# Designing a minibinder against a DUF503 protein

Our target is a DUF503 domain-containing protein from Eubacteriales: MFVTKMLISITIYDALSLKDKRMVVKSIVERIRSRFNVSVCEAADNDKWQVSDLGFSFVSNESKYNEKTIEKVINFIDNDDRVEITNIDKEMYSYEKSIK

We start from this 87-residue minibinder: EKPRPREGETIEEWKERIRERNELVKKVKEKSDPSLLKKLQNLQPGTPEYRENFEKGMRVRESSPSLRKYSDRQIQTALLVLIYGRL

Let's look at the site. The binder's first helix lies across a target helix, bearing Ile70, Ile74 and Asp78, and a target strand running through Glu84 to Lys90. Its fourth helix meets target Thr11, Tyr13, Glu84 and Thr86 and reaches the target loop around Gln50.

Every structure and outcome here is computed, and none has been confirmed by experiment. Each round introduces mutations into the best binder so far, which we call the template.

## Round 1: p.Arg21Glu, p.Arg86Lys

Incorporating these mutations is predicted to reduce affinity sharply. Binder Arg21 forms a salt bridge with target Glu84, whereas binder Arg86 only grazes target Ser9. The variant cannot be placed reliably, so repulsion between the two glutamates is only an inference. We keep the template.

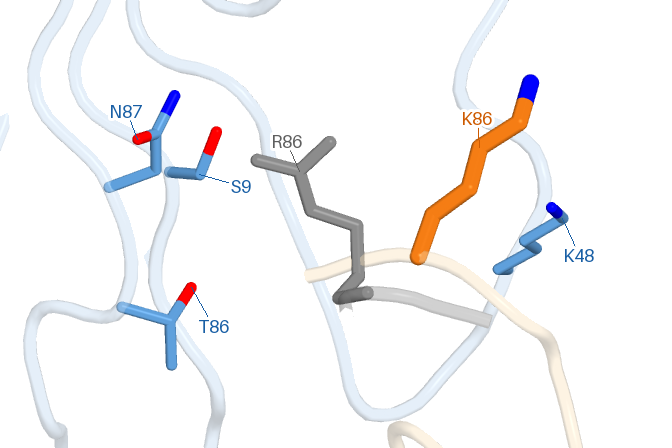
Here p.Arg86Lys is overlaid on the earlier pose, with the old side chain gray, the new one orange, and target Ser9, Lys48, Thr86 and Asn87 blue. Only one of the repeated predictions is pictured each time, with dashes for its possible hydrogen bonds; a bond that most other predictions lack is treated as absent in the text.

## Round 2: p.Gln44Asp, p.Thr77Asn

With this pair, predicted affinity falls. Binder Gln44 rests against target Trp49, and binder Thr77 hydrogen-bonds to target Tyr13. A short, charged aspartate may suit the tryptophan poorly, and asparagine may misalign the hydrogen bond, but no dependable pose emerges. The template stays.

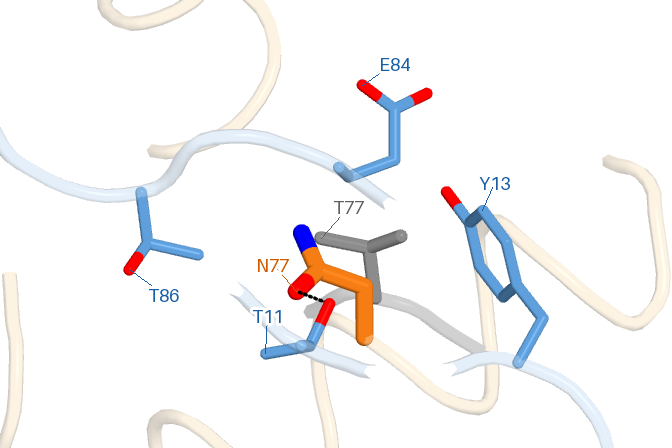
We see p.Thr77Asn near target Thr11, Tyr13, Glu84 and Thr86.

## Round 3: p.Thr77Ser, p.Leu80Arg

Our model estimates that these mutations greatly diminish binding. Serine keeps the hydroxyl of binder Thr77 but loses its methyl, while arginine puts a long, charged chain where binder Leu80 fits against target Thr11 and Gln50. Either could spoil the packing; the new contacts are uncertain. We keep neither.

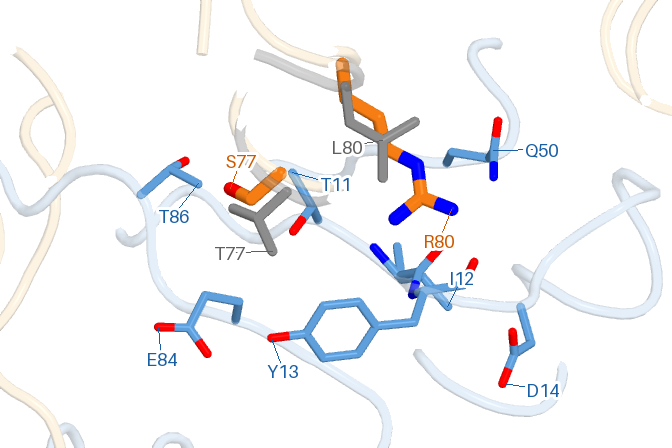
The earlier pose is overlaid with p.Leu80Arg and p.Thr77Ser, near target Thr11, Tyr13, Gln50 and Glu84.

## Round 4: p.Thr10Ser, p.Trp14Arg, p.Tyr84Phe

Incorporating this trio is expected to reduce affinity. In the template, binder Thr10 hydrogen-bonds to target Glu71, and binder Trp14 covers target Ile74 and Ile88. Putting a charge on that greasy patch seems riskier than the two conservative swaps, though the variant's placement is unresolved. The template stands.

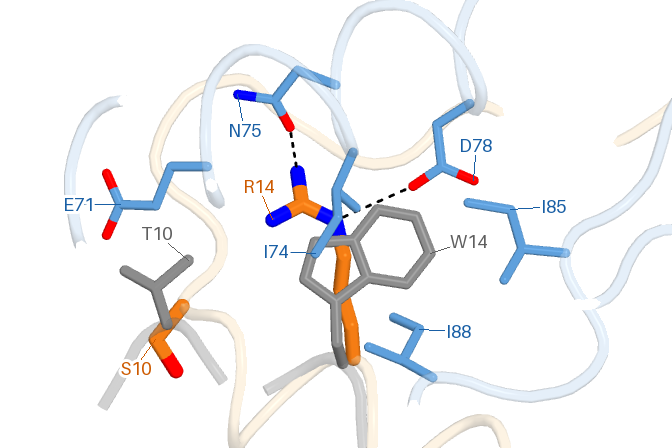
Here p.Trp14Arg and p.Thr10Ser appear with target Glu71, Ile74, Asp78 and Ile88.

## Round 5: p.Arg6Lys, p.Arg73Lys, p.Tyr84Arg

With these mutations, modelled affinity falls steeply. Binder Arg6 has no lasting contact, but binder Arg73 lies against target Tyr13, and binder Tyr84 against target Lys48, Gln50 and Val51. Losing their flat guanidinium and aromatic surfaces may be why no convincing complex forms. We discard all three.

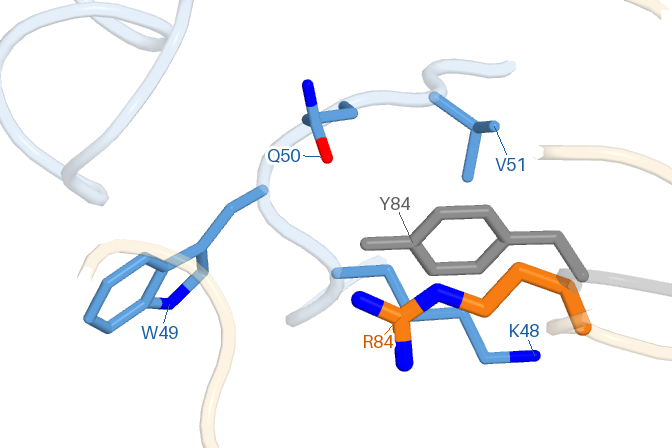
We see p.Tyr84Arg laid onto the earlier pose beside target Lys48, Trp49, Gln50 and Val51.

## Round 6: p.Ile18Phe, p.Lys69Glu, p.Thr77Ser

Our model estimates that this set diminishes binding. Binder Ile18 sits against target Thr86 and Asn87, where phenylalanine may be too bulky. Serine again trims binder Thr77, and binder Lys69 has no steady partner. Without a trustworthy pose, the cause stays open. The template is unchanged.

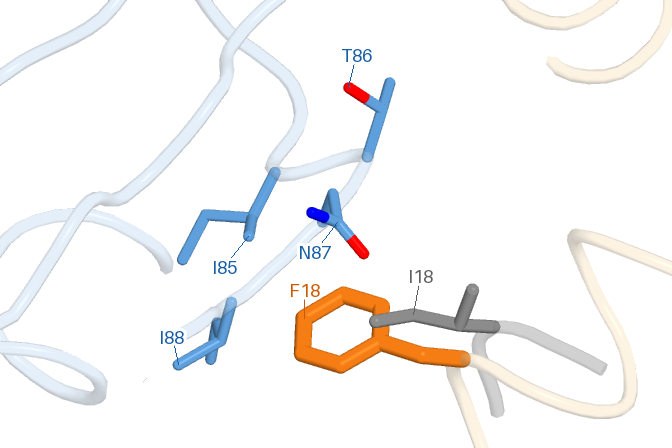
Here p.Ile18Phe appears with target Ile85, Thr86, Asn87 and Ile88.

## Round 7: p.Ile11Gln, p.Gln44Tyr, p.Thr77His

Incorporating these mutations is predicted to reduce affinity severely. Binder Ile11 leans on target Ile70 and Lys90, and glutamine makes that position polar. Rings at binder positions 44 and 77 might also crowd target Trp49 and Tyr13, although the new arrangement is unclear. None carries forward.

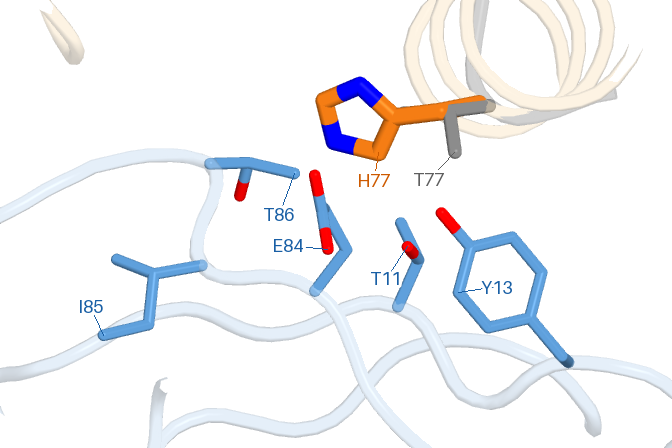
We see p.Thr77His with target Thr11, Tyr13, Glu84 and Thr86.

## Round 8: p.Ile18Arg, p.Arg21Lys, p.Leu80Glu

With this trio, predicted affinity plunges. Binder Ile18 and Leu80, both hydrophobic contacts, become charged. Lysine retains the charge of binder Arg21 but may miss its hydrogen bond to the backbone of target Ile85. No reliable pose lets us check, and we retain the template.

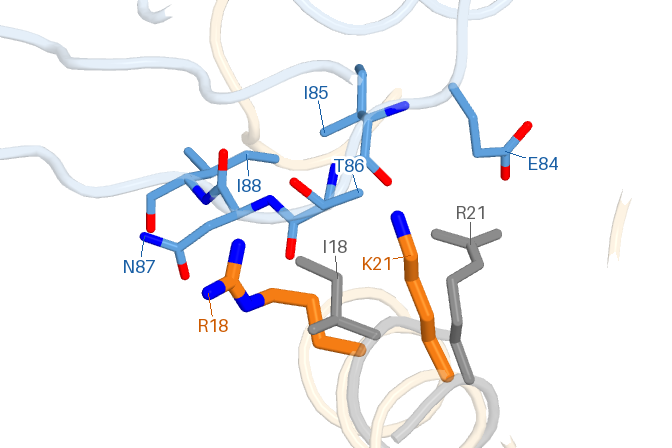
The earlier pose is overlaid with p.Ile18Arg and p.Arg21Lys, beside target Glu84 through Ile88.

## Round 9: p.Arg6Ala, p.Arg73Met, p.Arg86Lys

Our model estimates that these mutations diminish binding. Of the three binder arginines, Arg73 is the most engaged, and methionine cannot reproduce its hydrogen bond to the backbone of target Asp81. That is a plausible cause, but the variant's contacts are unknown. We set it aside.

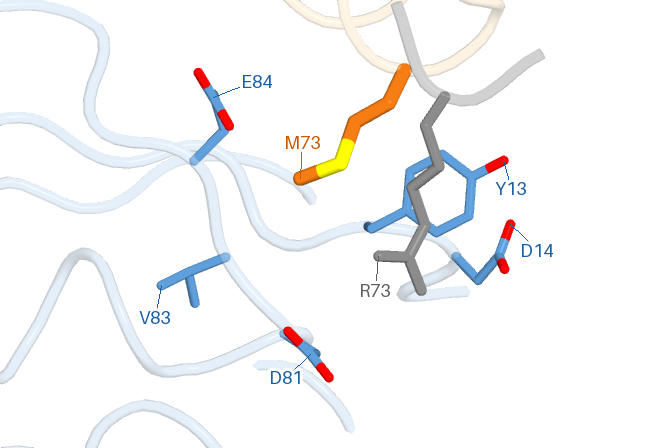
Here p.Arg73Met appears with target Tyr13, Asp14, Asp81 and Glu84.

## Round 10: p.Trp14Tyr, p.Arg73Met

Incorporating this pair is expected to reduce affinity greatly. Methionine again removes the hydrogen-bonding group of binder Arg73. Tyrosine, although aromatic, may cover target Ile74 and Ile88 less fully than binder Trp14 does. The model finds no secure placement, and the template stays.

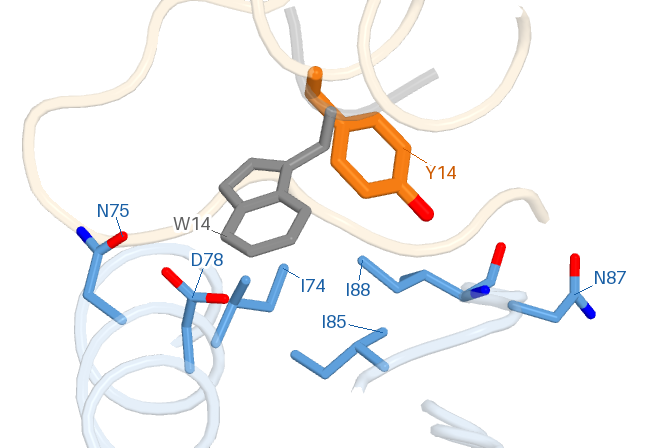
We see p.Trp14Tyr laid onto the earlier pose near target Ile74, Asp78 and Ile88.

## Round 11: p.Ile11Leu, p.Gly46Asn, p.Leu80Met

With these mutations, computed affinity falls. Binder positions 11 and 80 stay hydrophobic but change shape, while binder Gly46, which brushes target Leu16 and Trp49, gains a side chain. Exact fit or loop flexibility may matter, though the pose is too uncertain to say. We keep none.

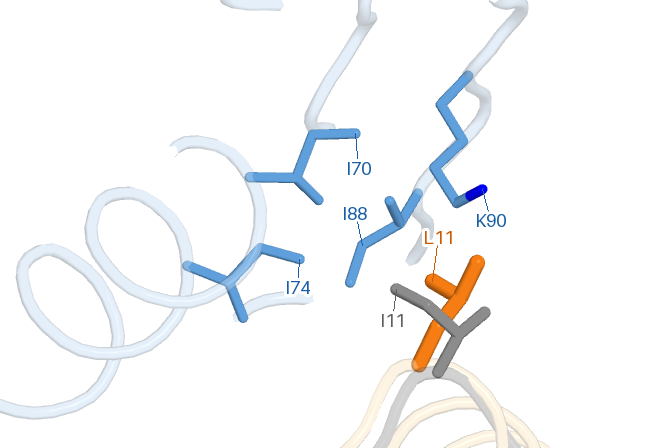
The earlier pose is overlaid with p.Ile11Leu, near target Ile70, Ile74, Ile88 and Lys90.

## Round 12: p.Ile11Leu, p.Trp14Arg, p.Arg73Lys

Our model estimates that this combination diminishes binding. It alters binder Ile11 and Trp14 over the target's isoleucines, along with binder Arg73 at target Tyr13. Both contact helices may be disturbed, but we have no credible complex to inspect. The template stands.

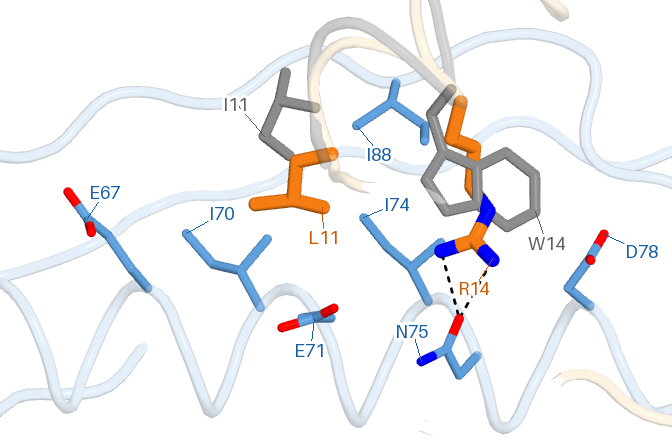
Here p.Trp14Arg and p.Ile11Leu appear with target Ile70, Ile74, Asp78 and Ile88.

## Round 13: p.Pro3Ala, p.Lys29Leu, p.Lys69Arg

Incorporating these mutations is predicted to boost affinity greatly. None of the original residues touches the target steadily, nor do binder Leu29 and Arg69. Binder Ala3, however, makes a backbone hydrogen bond to target Glu84. Replacing proline frees the backbone and supplies an amide hydrogen, which may let this segment engage, though we cannot credit one mutation alone.

The pose also shifts. Binder Arg4 gains a salt bridge to target Asp78 as binder Arg17 loses its own. Binder Ile11 reaches target Ile88, while binder Trp14 leaves target Ile74 and Asp78. All three mutations enter the template.

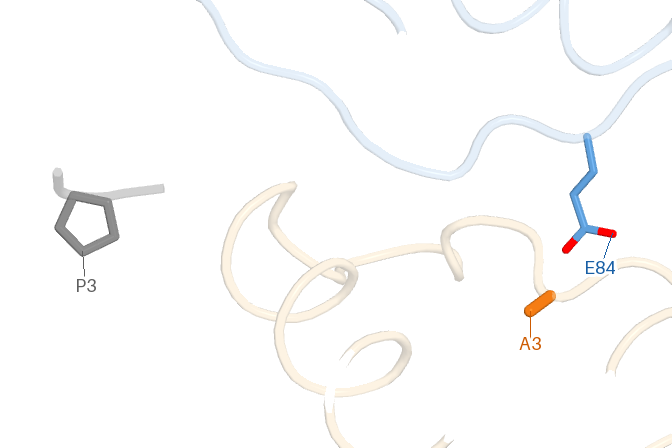
We see p.Pro3Ala beside target Glu84, with the old binder laid onto the new pose.

## Round 14: p.Pro5Ile, p.Val60Ile

With this pair, predicted affinity rises. Binder Pro5 has no steady contact, whereas its replacement lightly touches target Ile74 and Ile88. Binder position 60 has no persistent target partner either way. Elsewhere, binder Arg73 gains a salt bridge to target Asp14, so the benefit may be partly indirect. Both mutations carry forward.

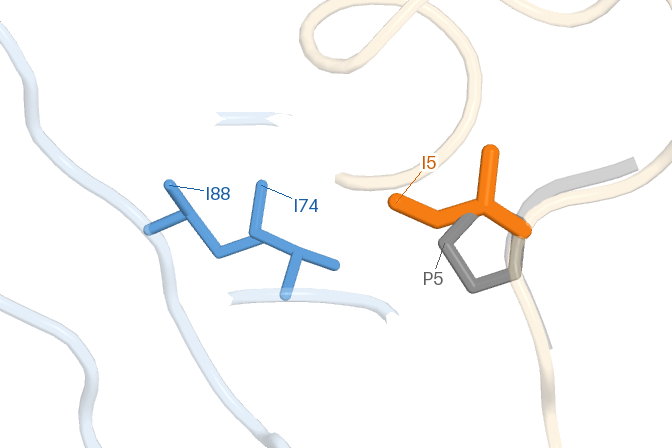
Here p.Pro5Ile appears with target Ile74 and Ile88.

## Round 15: p.Ala3Lys, p.Gln76Phe

Our model estimates that these mutations sharply diminish binding. Binder position 3 loses its bond to target Glu84, and binder position 76 trades a hydrogen bond to the backbone of target Tyr13 for packing against that residue. Binder Lys2 also loses bonds to target Asp78 and Asp80. New bonds from binder Arg4 and Arg73 to the target backbone apparently cannot compensate. We keep the template.

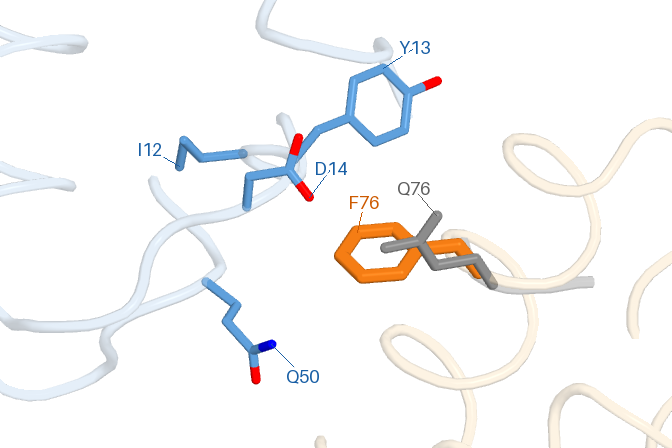
We see p.Gln76Phe with target Ile12, Tyr13, Asp14 and Gln50.

## Round 16: p.Leu80Ser, p.Tyr84Leu

Incorporating this pair is expected to reduce affinity. Both binder positions lose target Gln50. Binder Ser80 only skims target Thr11, although binder Leu84 still meets target Lys48 and Val51. Smaller side chains probably leave this surface underfilled, and the bridge from binder Arg73 to target Asp14 also disappears. Neither mutation is retained.

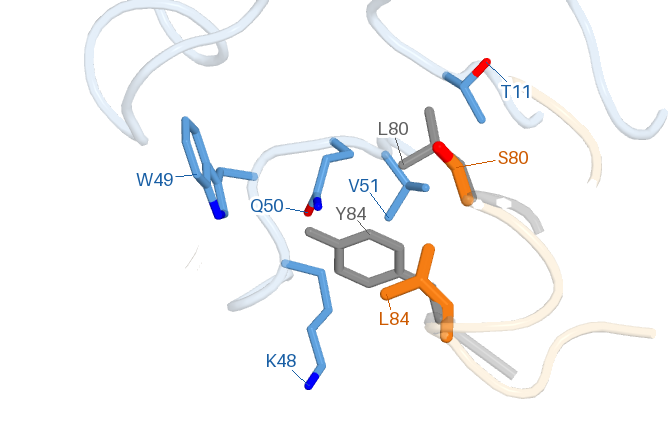
Here p.Tyr84Leu and p.Leu80Ser appear with target Thr11, Lys48, Gln50 and Val51.

## Round 17: p.Lys2Arg, p.Lys15Arg, p.Arg86Lys

With these mutations, modelled affinity falls. In the current template, binder Lys2 bonds to target Asp78, Asp80 and Val83; arginine there holds no steady contact. Binder position 15 loses its salt bridge to target Asp89. Binder position 86 keeps target Asp53 but loses target Asp45 and Val51. Every charge is preserved, so side-chain geometry seems to matter. Despite new contacts from binder residues 3 to 5, the template stays.

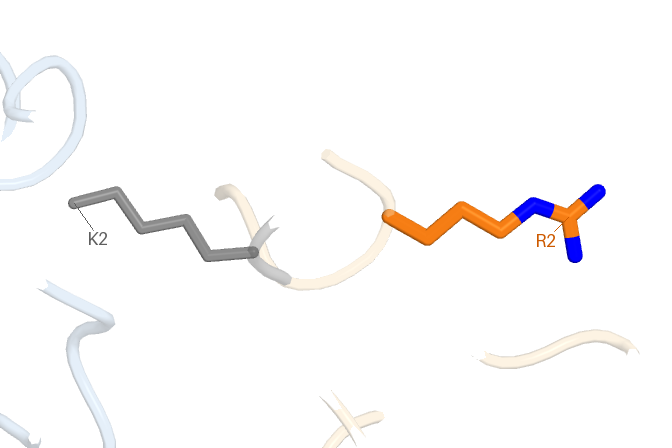
We see p.Lys2Arg with the old binder laid onto the new pose, and no target residue close enough to draw.

## Round 18: p.Ile5Pro, p.Arg73Pro

Our model estimates that this pair greatly diminishes binding. It removes binder Ile5's light hydrophobic touch and the binder Arg73 side chain that engages target Tyr13 and Asp14. No reliable pose remains. Because earlier templates accommodate Pro5, proline within the fourth helix is the likelier culprit. We keep neither.

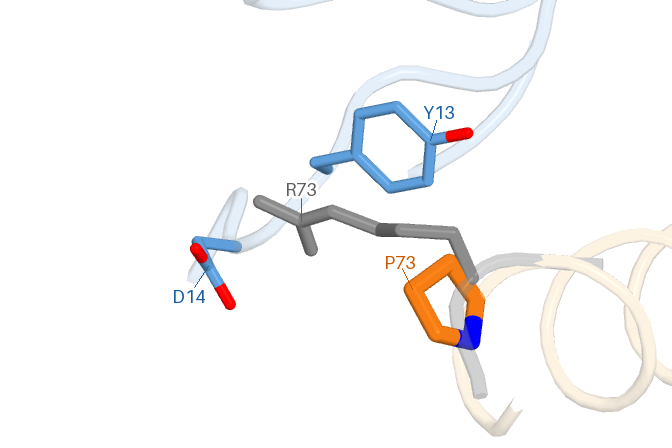
Here p.Arg73Pro appears with target Tyr13 and Asp14.

## The resulting design: p.Pro3Ala, p.Pro5Ile, p.Lys29Leu, p.Val60Ile, p.Lys69Arg

Our best design comes from round 14 and is predicted to bind far better than the start: EKARIREGETIEEWKERIRERNELVKKVLEKSDPSLLKKLQNLQPGTPEYRENFEKGMRIRESSPSLRRYSDRQIQTALLVLIYGRL

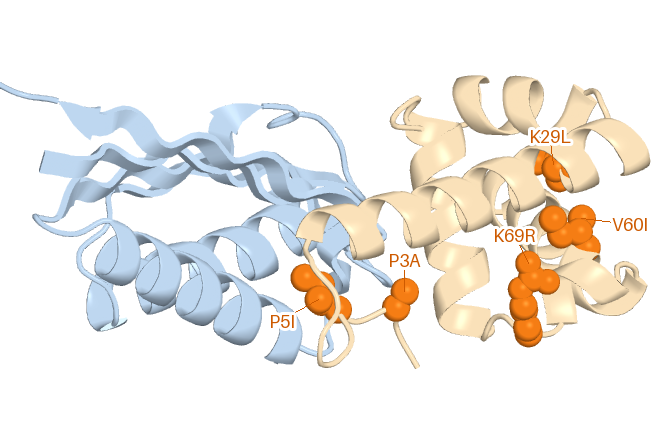
The whole complex shows the target in pale blue and the binder in pale orange, with side chains changed from the start as orange spheres.

## What this target wants

The predictions favor a binder whose N-terminal segment lies against the target, with Lys2 and Arg4 pairing with target Asp78 and the backbone of binder Ala3 bonding to target Glu84. They also favor well-placed positive charges: binder Lys15 at target Asp89, binder Arg21 at target Glu84, binder Arg73 at target Asp14, and binder Arg86 at target Asp45 and Asp53.

For packing, they favor sizeable hydrophobic or aromatic side chains: binder Ile11 and Trp14 around target Ile88, and binder Leu80 and Tyr84 around target Gln50. Polar binder Gln76 and Thr77 add hydrogen bonds to target Tyr13 and Glu84, respectively.

The predictions argue against charging or shrinking those packing residues, placing proline in the N-terminal contact segment or fourth helix, and treating lysine and arginine as interchangeable. Since every round combines mutations, each of these preferences remains an inference.